Mutating a helical minibinder against a PID domain

The surface the binder covers combines a helix near the target's C-terminus, a proline-rich loop near its N-terminus and the turn at the end of a strand, mixing hydrophobic side chains with polar groups. The target is a PID domain-containing protein from Euteleostomi, and the binder has 65 residues in two helices. Structures and outcomes alike are computational predictions, judged at the interface rather than measured.

Target sequence: MTCVCVCFPSPACNVWFLGSVELESLTGYQAVQKAASLILAMDPPSTSTVVHFKVSAQGITLTDNQRKLFFRRHYTVNTVIFCALDPQERKWTRDGCSSAKMFGFVARKSMNGMENVCHLFAEHDPEQPASAIVNFVSKVMIGSLKK

Starting binder: QEEEEEEEMDILYEALYEFIQLLQALKEELEQEGGYSKEYYNMLEAIMDAILSIMWRIFFRLASQ

Predicted structure:
Amino acid sequence: MTCVCVCFPSPACNVWFLGSVELESLTGYQAVQKAASLILAMDPPSTSTVVHFKVSAQGITLTDNQRKLFFRRHYTVNTVIFCALDPQERKWTRDGCSSAKMFGFVARKSMNGMENVCHLFAEHDPEQPASAIVNFVSKVMIGSLKK
Amino acid sequence: QEEEEEEEMDILYEALYEFIQLLQALKEELEQEGGYSKEYYNMLEAIMDAILSIMWRIFFRLASQ
């Protein structure tokens, strides 16, 4: 069958990448909350960049086309174990004029390790809210692995 | 505006249903063949990507309400 890839663009959106926090074995809501606390407390503030956040059957792909921090990182579906909004509902601001909801996903550093990293993001476009991203990743991508 | 949004959601749900049916049919065909060729694996992956794309759009339309 040859028509399956014509009708709909790949699931992707632009988000602010705020940083990554190594959390040893921590996961769940506490991991996202701790990552947000650590990143927001940084002095000087962490470097942020807009990344293309793509979700596929293979996992999450982050692309920084401006190459400020990296170019492309892949997180296989087997390593992404949790995704949520900041439990404290804190907002990230830039240039002091806008505020955006934050969310993160937790991924294992390696398939056979116990070490986790939380990658933290903030909303970039109002049409692409963090709640929709989180719901899709947690329910559709991560939830499908339980089968 | 509201009528256009309803029509788009109907299209998305119909497309989702059709691709799920296609996935089930392909899965049954592969089980009868007793194995997975590269061509069948690529078709399965493409169908899964289409389903994910449709679900992504549904999730964002629902979040805009």
């Amino acid at each position: 069958m040859t028509c399956v890839c014509v009708c709909f663009p790949s699931p992707a959106c632009n988000v602010w990448f705020l940083g990554s926090v190594e959390l040893e074995s921590l996961t769940g809501y506490q991991a996202v909350q701790k990552a947000a606390s650590l990143i927001l407390a940084m002095d000087p503030p962490s470097t942020s960049t807009v990344v293309h956040f793509k979700v596929s059957a293979q996992g999450i792909t982050l692309t920084d086309n401006q190459r400020k921090l990296f170019f492309r990182r892949h997180y296989t579906v087997n390593t992404v174990i949790f995704c949520a909004l900041d439990p404290q509902e804190r907002k990230w601001t830039r240039d002091g004029c806008s505020s955006a909801k934050m969310f993160g996903f937790v991924a294992r550093k390696s398939m056979n390790g116990m070490e986790n990293v939380c990658h933290l993001f903030a909303e970039h476009d109002p049409e692409q809210p963090a709640s929709a991203i989180v719901n899709f990743v947690s329910k559709v991508m991560i939830g499908s692995l339980k089968k | 505006q509201e009528e256009e949004e309803e029509e788009e959601m109907d299209i998305l749900y119909e497309a989702l249903y059709e691709f799920i049916q296609l996935l089930q049919a392909l899965k049954e065909e592969l089980e009868q063949e007793g194995g997975y060729s590269k061509e069948y694996y690529n078709m399965l992956e493409a169908i899964m990507d289409a389903i994910l794309s449709i679900m992504w759009r549904i999730f964002f339309r629902l979040a805009s309400q």

The baseline is the best design so far, initially the starting binder, which has no reliable placement on the target. Residues belong to the binder unless marked as the target's.

1. Y13→F in helix 1, S37→D in the loop and S53→A in helix 2 replace residues with no assignable contacts. This variant should bind about as avidly as the baseline and is set aside. F13 grazes target V140 and A53 rests on target P11, apparently too little to matter.

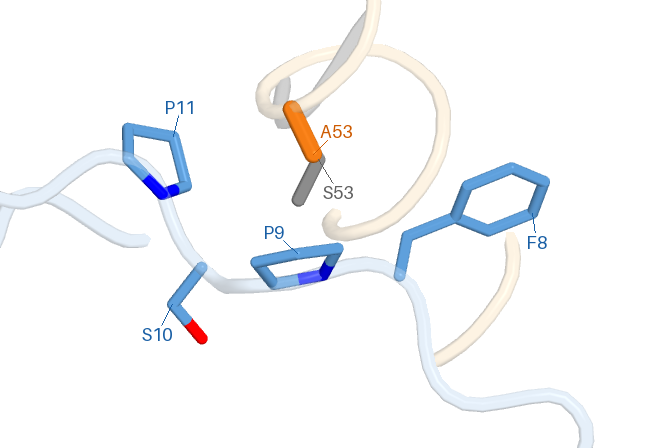
S53→A near target F8, P9 and P11, with the old side chain gray, the new one orange and target residues blue. Here and below, any dashes link polar atoms that lie close in one sampled model; the text goes by what most predictions agree on, which may be fewer bonds.

2. F19→Y and F60→K change one phenylalanine in each helix, neither with known partners. The model suggests that affinity falls, so both are dropped. The variant also lacks a reliable placement, leaving no contacts to explain the decline.

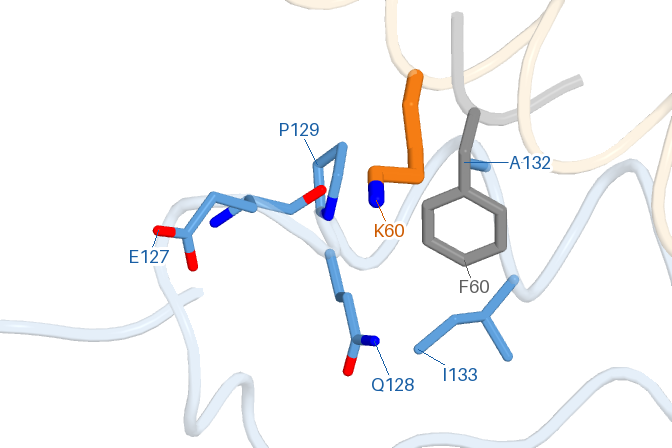
F60→K beside target Q128, P129, A132 and I133.

3. Y17→L and I54→M again alter residues whose contacts are undefined. In predicted binding, this variant is much like the baseline, which stays. L17 lies against target V140, a reasonable hydrophobic match, while M54 finds no lasting partner.

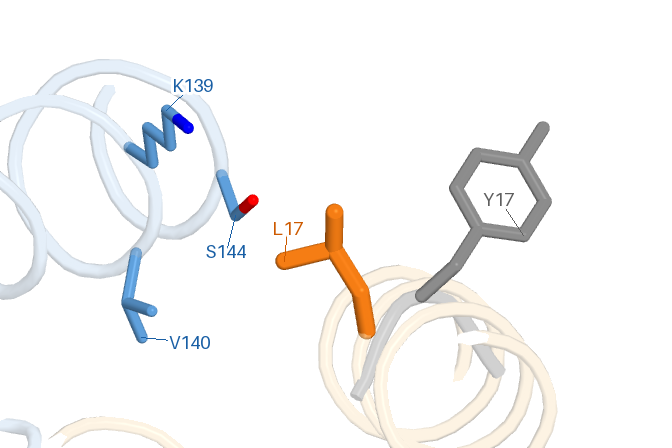
Y17→L near target K139, V140 and S144, with the old binder overlaid on the new pose.

4. F19→L, Y41→L and A63→W are made in the same unplaced starting binder. The result should bind less avidly and is discarded. No dependable binding mode emerges, so the cause is unclear.

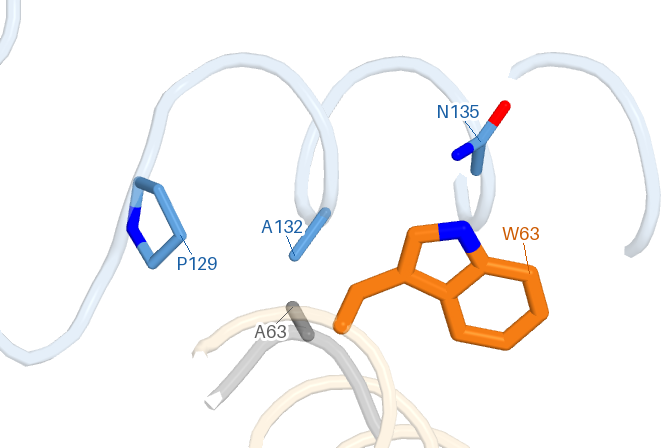
A63→W near target P129, A132 and N135.

5. F19→E, E45→V and F59→T also have no earlier contacts to compare. Modelled affinity drops, placement remains uncertain, and the baseline stands. All the F19 replacements have fared worse, hinting at a role in the binder's fold, though none is tested alone.

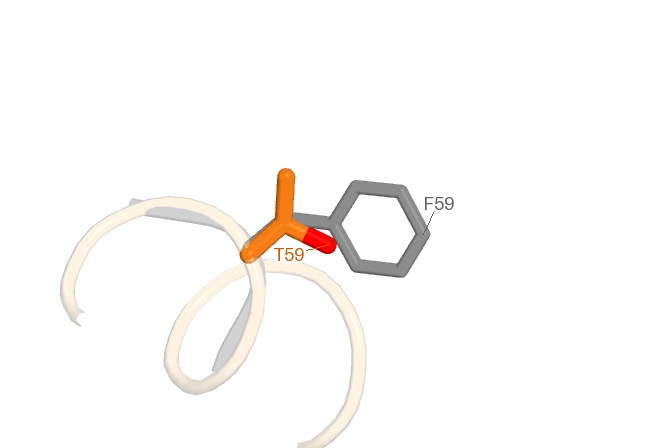
F59→T, with the old binder overlaid on the new pose and no target residue close enough to draw.

6. Q24→F, I54→M and F59→T change both helices at positions without established partners. This variant is a stronger predicted binder and becomes the baseline. F24 nestles against target A57, V77 and S144, T59 meets target A132 and F136, and M54 makes no persistent contact. The new ring plausibly provides a hydrophobic anchor, but its contribution is not isolated.

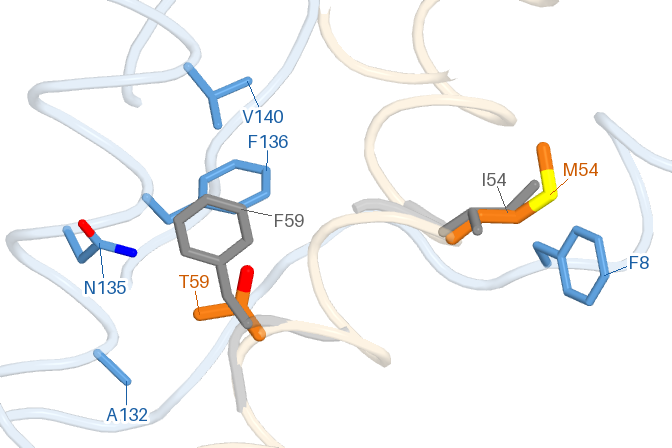
F59→T and I54→M with target F8, A132, F136 and V140.

7. L52→V shortens a side chain touching target P11, S56 and F136, while F60→M replaces a ring against target Q128, P129, A132 and I133. The variant should bind less avidly and is not kept. V52 trades target P11 for A57, and M60 loses target P129. Elsewhere, Q21 switches hydrogen-bond partners and E45 loses its bond to target Q58. Valine's shorter reach and lower helix propensity may be responsible.

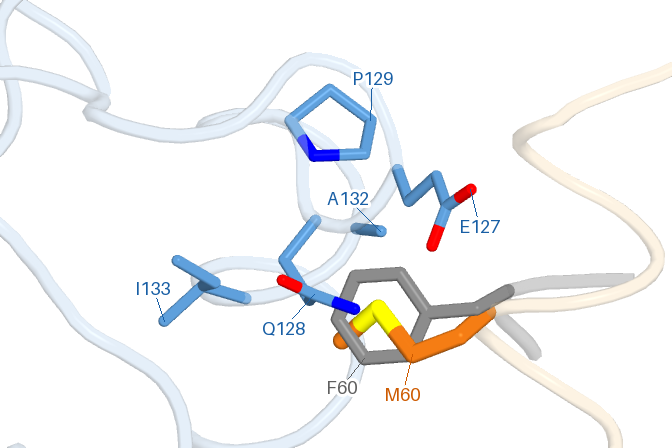
F60→M beside target Q128, P129, A132 and I133.

8. F24→T removes the ring on target A57, V77 and S144, and D49→Y replaces a residue hydrogen-bonded to the backbone of target A57. The model puts affinity far lower, so the baseline stays. The binder no longer docks reliably, possibly because it loses both a hydrophobic and a polar anchor around the same turn.

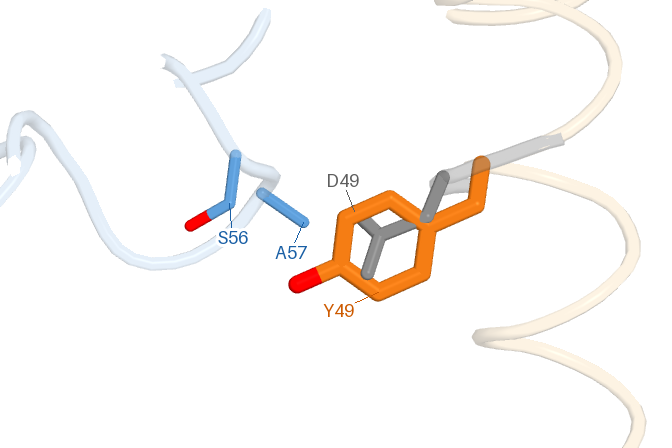
D49→Y next to target S56 and A57.

9. M43→F and A50→W enlarge two residues with no regular target contact. Predicted binding is essentially unchanged, and neither is retained. W50 reaches target F8 while F43 stays off the interface, suggesting that extra aromatic contact on this loop adds little.

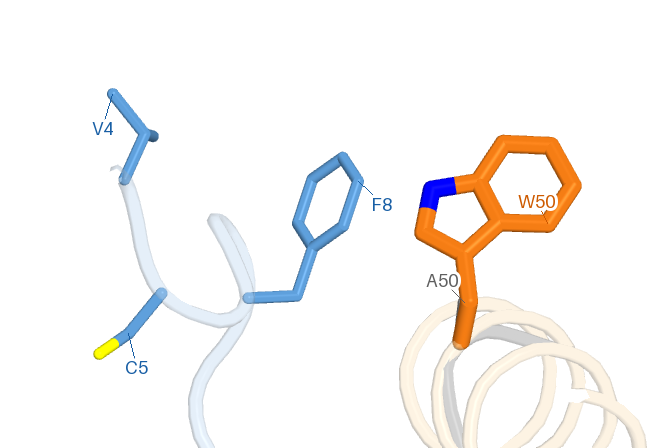
A50→W near target V4, C5 and F8.

10. A50→L, W56→I and R57→Y alter helix 2, where A50 has no partner, W56 covers target P11, A12, C13 and F136, and R57 brushes target F8. This variant should bind less avidly and is dropped. L50 and Y57 meet target F8 and P9, respectively, but I56 keeps only target P11 and F136. The added loop contacts probably cannot replace tryptophan's broad surface.

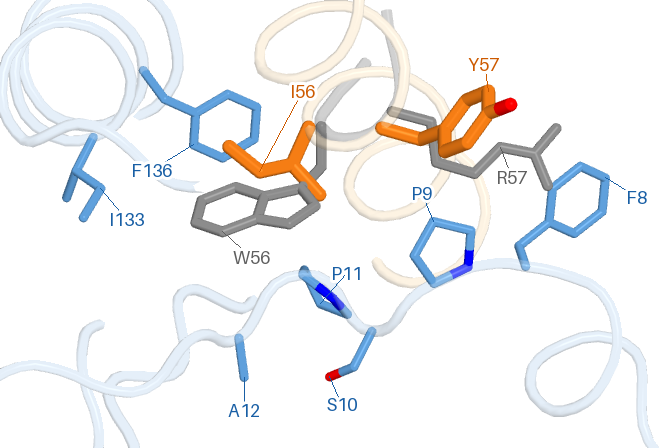
W56→I and R57→Y with target F8, P9, P11, A12 and F136.

11. Y13→F removes a hydroxyl from a ring grazing target V140, and A50→R lengthens a residue with no partner. Computed affinity rises, and both mutations enter the baseline. F13 presses against target K139 and V140, E14 gains a salt bridge to target K139, and R50 has no stable contact here. The less polar ring may settle better against the target helix, although the arginine could also contribute.

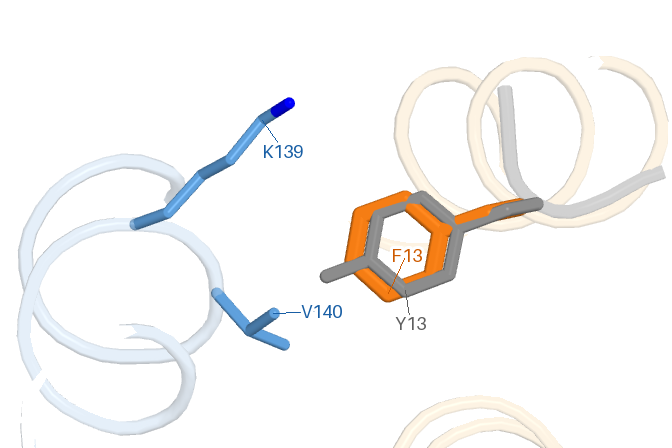
Y13→F beside target K139 and V140.

12. E6→R reverses a charge outside the interface, and E45→V replaces a residue that touches target A57 and hydrogen-bonds to target Q58. The variant is predicted to be a stronger binder, and both mutations carry forward. R6 remains unengaged, while V45 leans on target Q58, which now hydrogen-bonds to binder K27 and Y41. This rearrangement may help, as may reducing the binder's large negative charge.

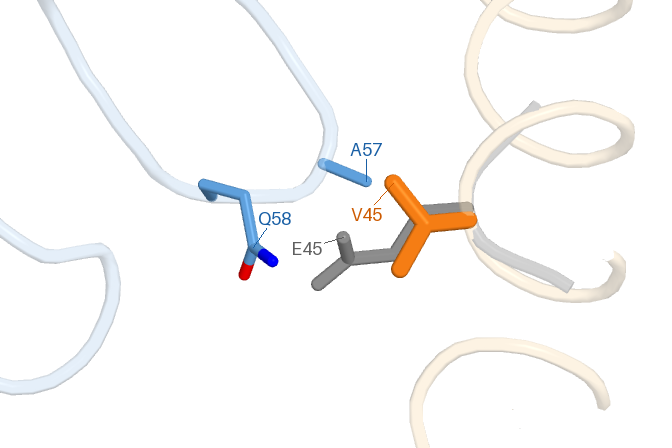
E45→V next to target A57 and Q58.

13. I20→T changes a residue skimming target S144, and T59→I changes one resting on target A132 and F136. This binder should hold the target less avidly, so the baseline stands. T20 still skims the serine and I59 adds target N135, but Y17 loses its hydrogen bond to the backbone of target K139. A small shift of the helices could explain this.

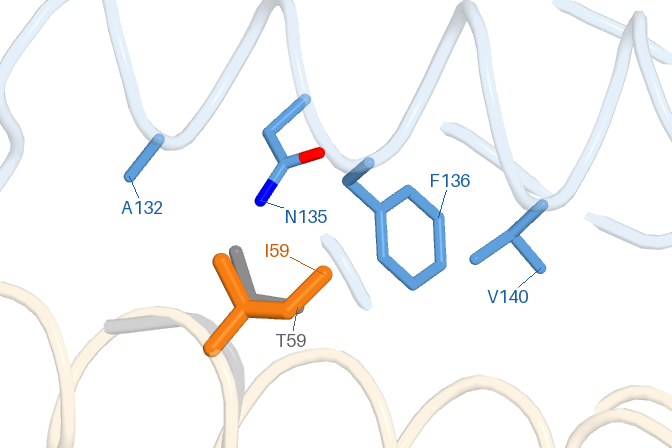
T59→I among target A132, N135, F136 and V140.

14. Y17→E, L52→V and W56→L come together. Y17 touches target K139 and V140 and bonds to the lysine's backbone; L52 contacts target S56, A57 and F136; W56 spans target P11 to C13 and F136. Modelled affinity falls sharply, and the variant is discarded. E17 only grazes target K139, V52 moves from target S56 and A57 to V55, and L56 loses target A12 and C13. The E14 salt bridge also disappears. Shrinking three interface side chains likely leaves the hydrophobic surface poorly covered.

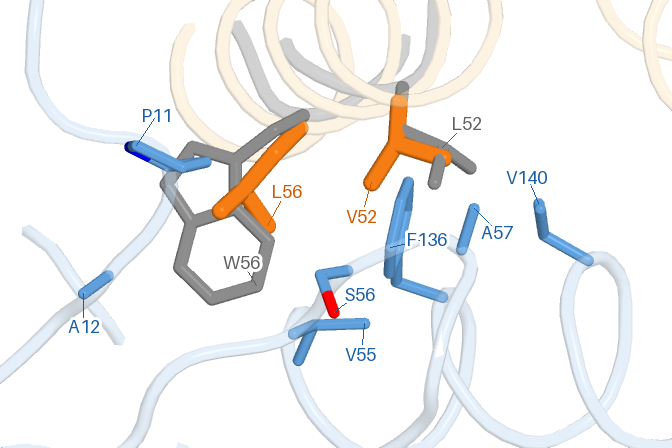
W56→L and L52→V with target P11, A12, V55, A57 and F136.

15. Y17→L, I20→H and F60→L replace the tyrosine bonded to target K139, the isoleucine skimming target S144, and the ring on target Q128, P129, A132 and I133. This variant is a stronger binder in the model and becomes the baseline. L17 sits on target V140, H20 hydrogen-bonds to that valine's backbone, and Q21 bonds to target S144. L60 retains only target Q128, and the E14 salt bridge is lost. The new hydrogen bonds may outweigh these losses, though no single mutation can be credited.

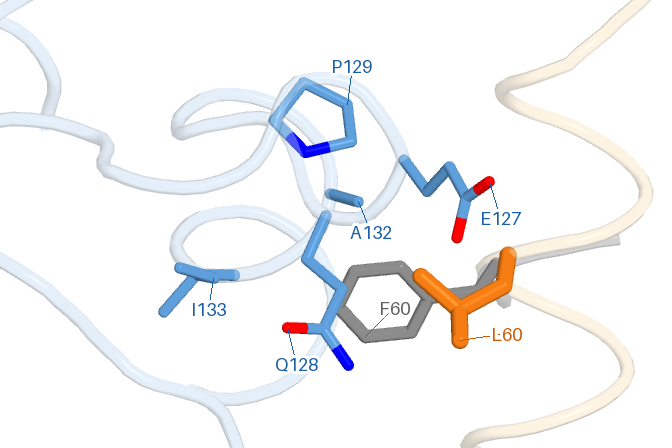
F60→L beside target Q128, P129, A132 and I133.

16. M9→L and I47→R change residues off the interface, while S53→A replaces one that touches target F8 and hydrogen-bonds to the backbone of target P9. The variant should bind far less avidly and is rejected. A53 merely brushes target P9 and P11, L9 and R47 stay unengaged, and Q21 and K27 lose their hydrogen bonds. The missing hydroxyl may matter once the binder is well seated, since variant 1 carries S53→A without a net penalty. Alternatively, R47 may disturb the fold.

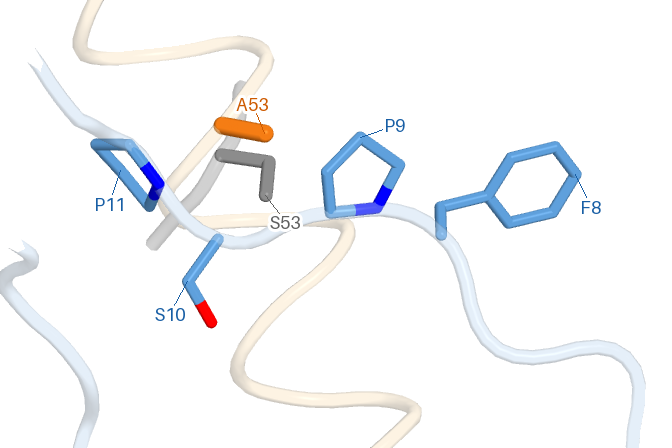
S53→A near target F8, P9, S10 and P11.

The best design is variant 15, predicted to bind far better than the start. It carries E6→R, Y13→F, Y17→L, I20→H, Q24→F, E45→V, A50→R, I54→M, F59→T and F60→L.

Final binder: QEEEEREEMDILFEALLEFHQLLFALKEELEQEGGYSKEYYNMLVAIMDRILSMMWRITLRLASQ

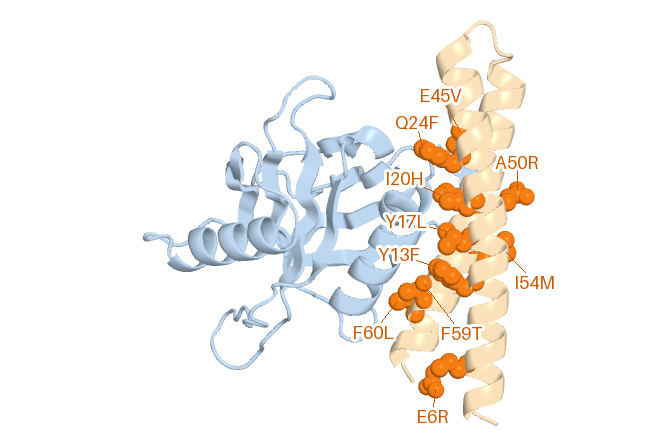
The final complex, with the target pale blue, the binder pale orange and side chains that differ from the start as orange spheres.

The predictions favor a hydrophobic center with a polar rim, although each position's role is inferred from combined mutations. The center calls for a broad aromatic at 56 and a leucine at 52, both covering target P11 and F136, with a compact threonine at 59 beside target A132. Along helix 1, an aromatic at 24 meets target V77 and L145, while nonpolar residues at 13 and 17 lie against target K139 and V140.

At the rim, the model favors side chains that can hydrogen-bond: H20, D49 and S53 to the backbone of target V140, A57 and P9, respectively, Q21 to target S144, and K27 and Y41 to target Q58. Neither a ring at 60 nor the salt bridge to target K139 appears essential. The predictions argue against shrinking 24, 52 or 56, removing the polar groups of 49 and 53, or placing charges at 17, 19 and 47.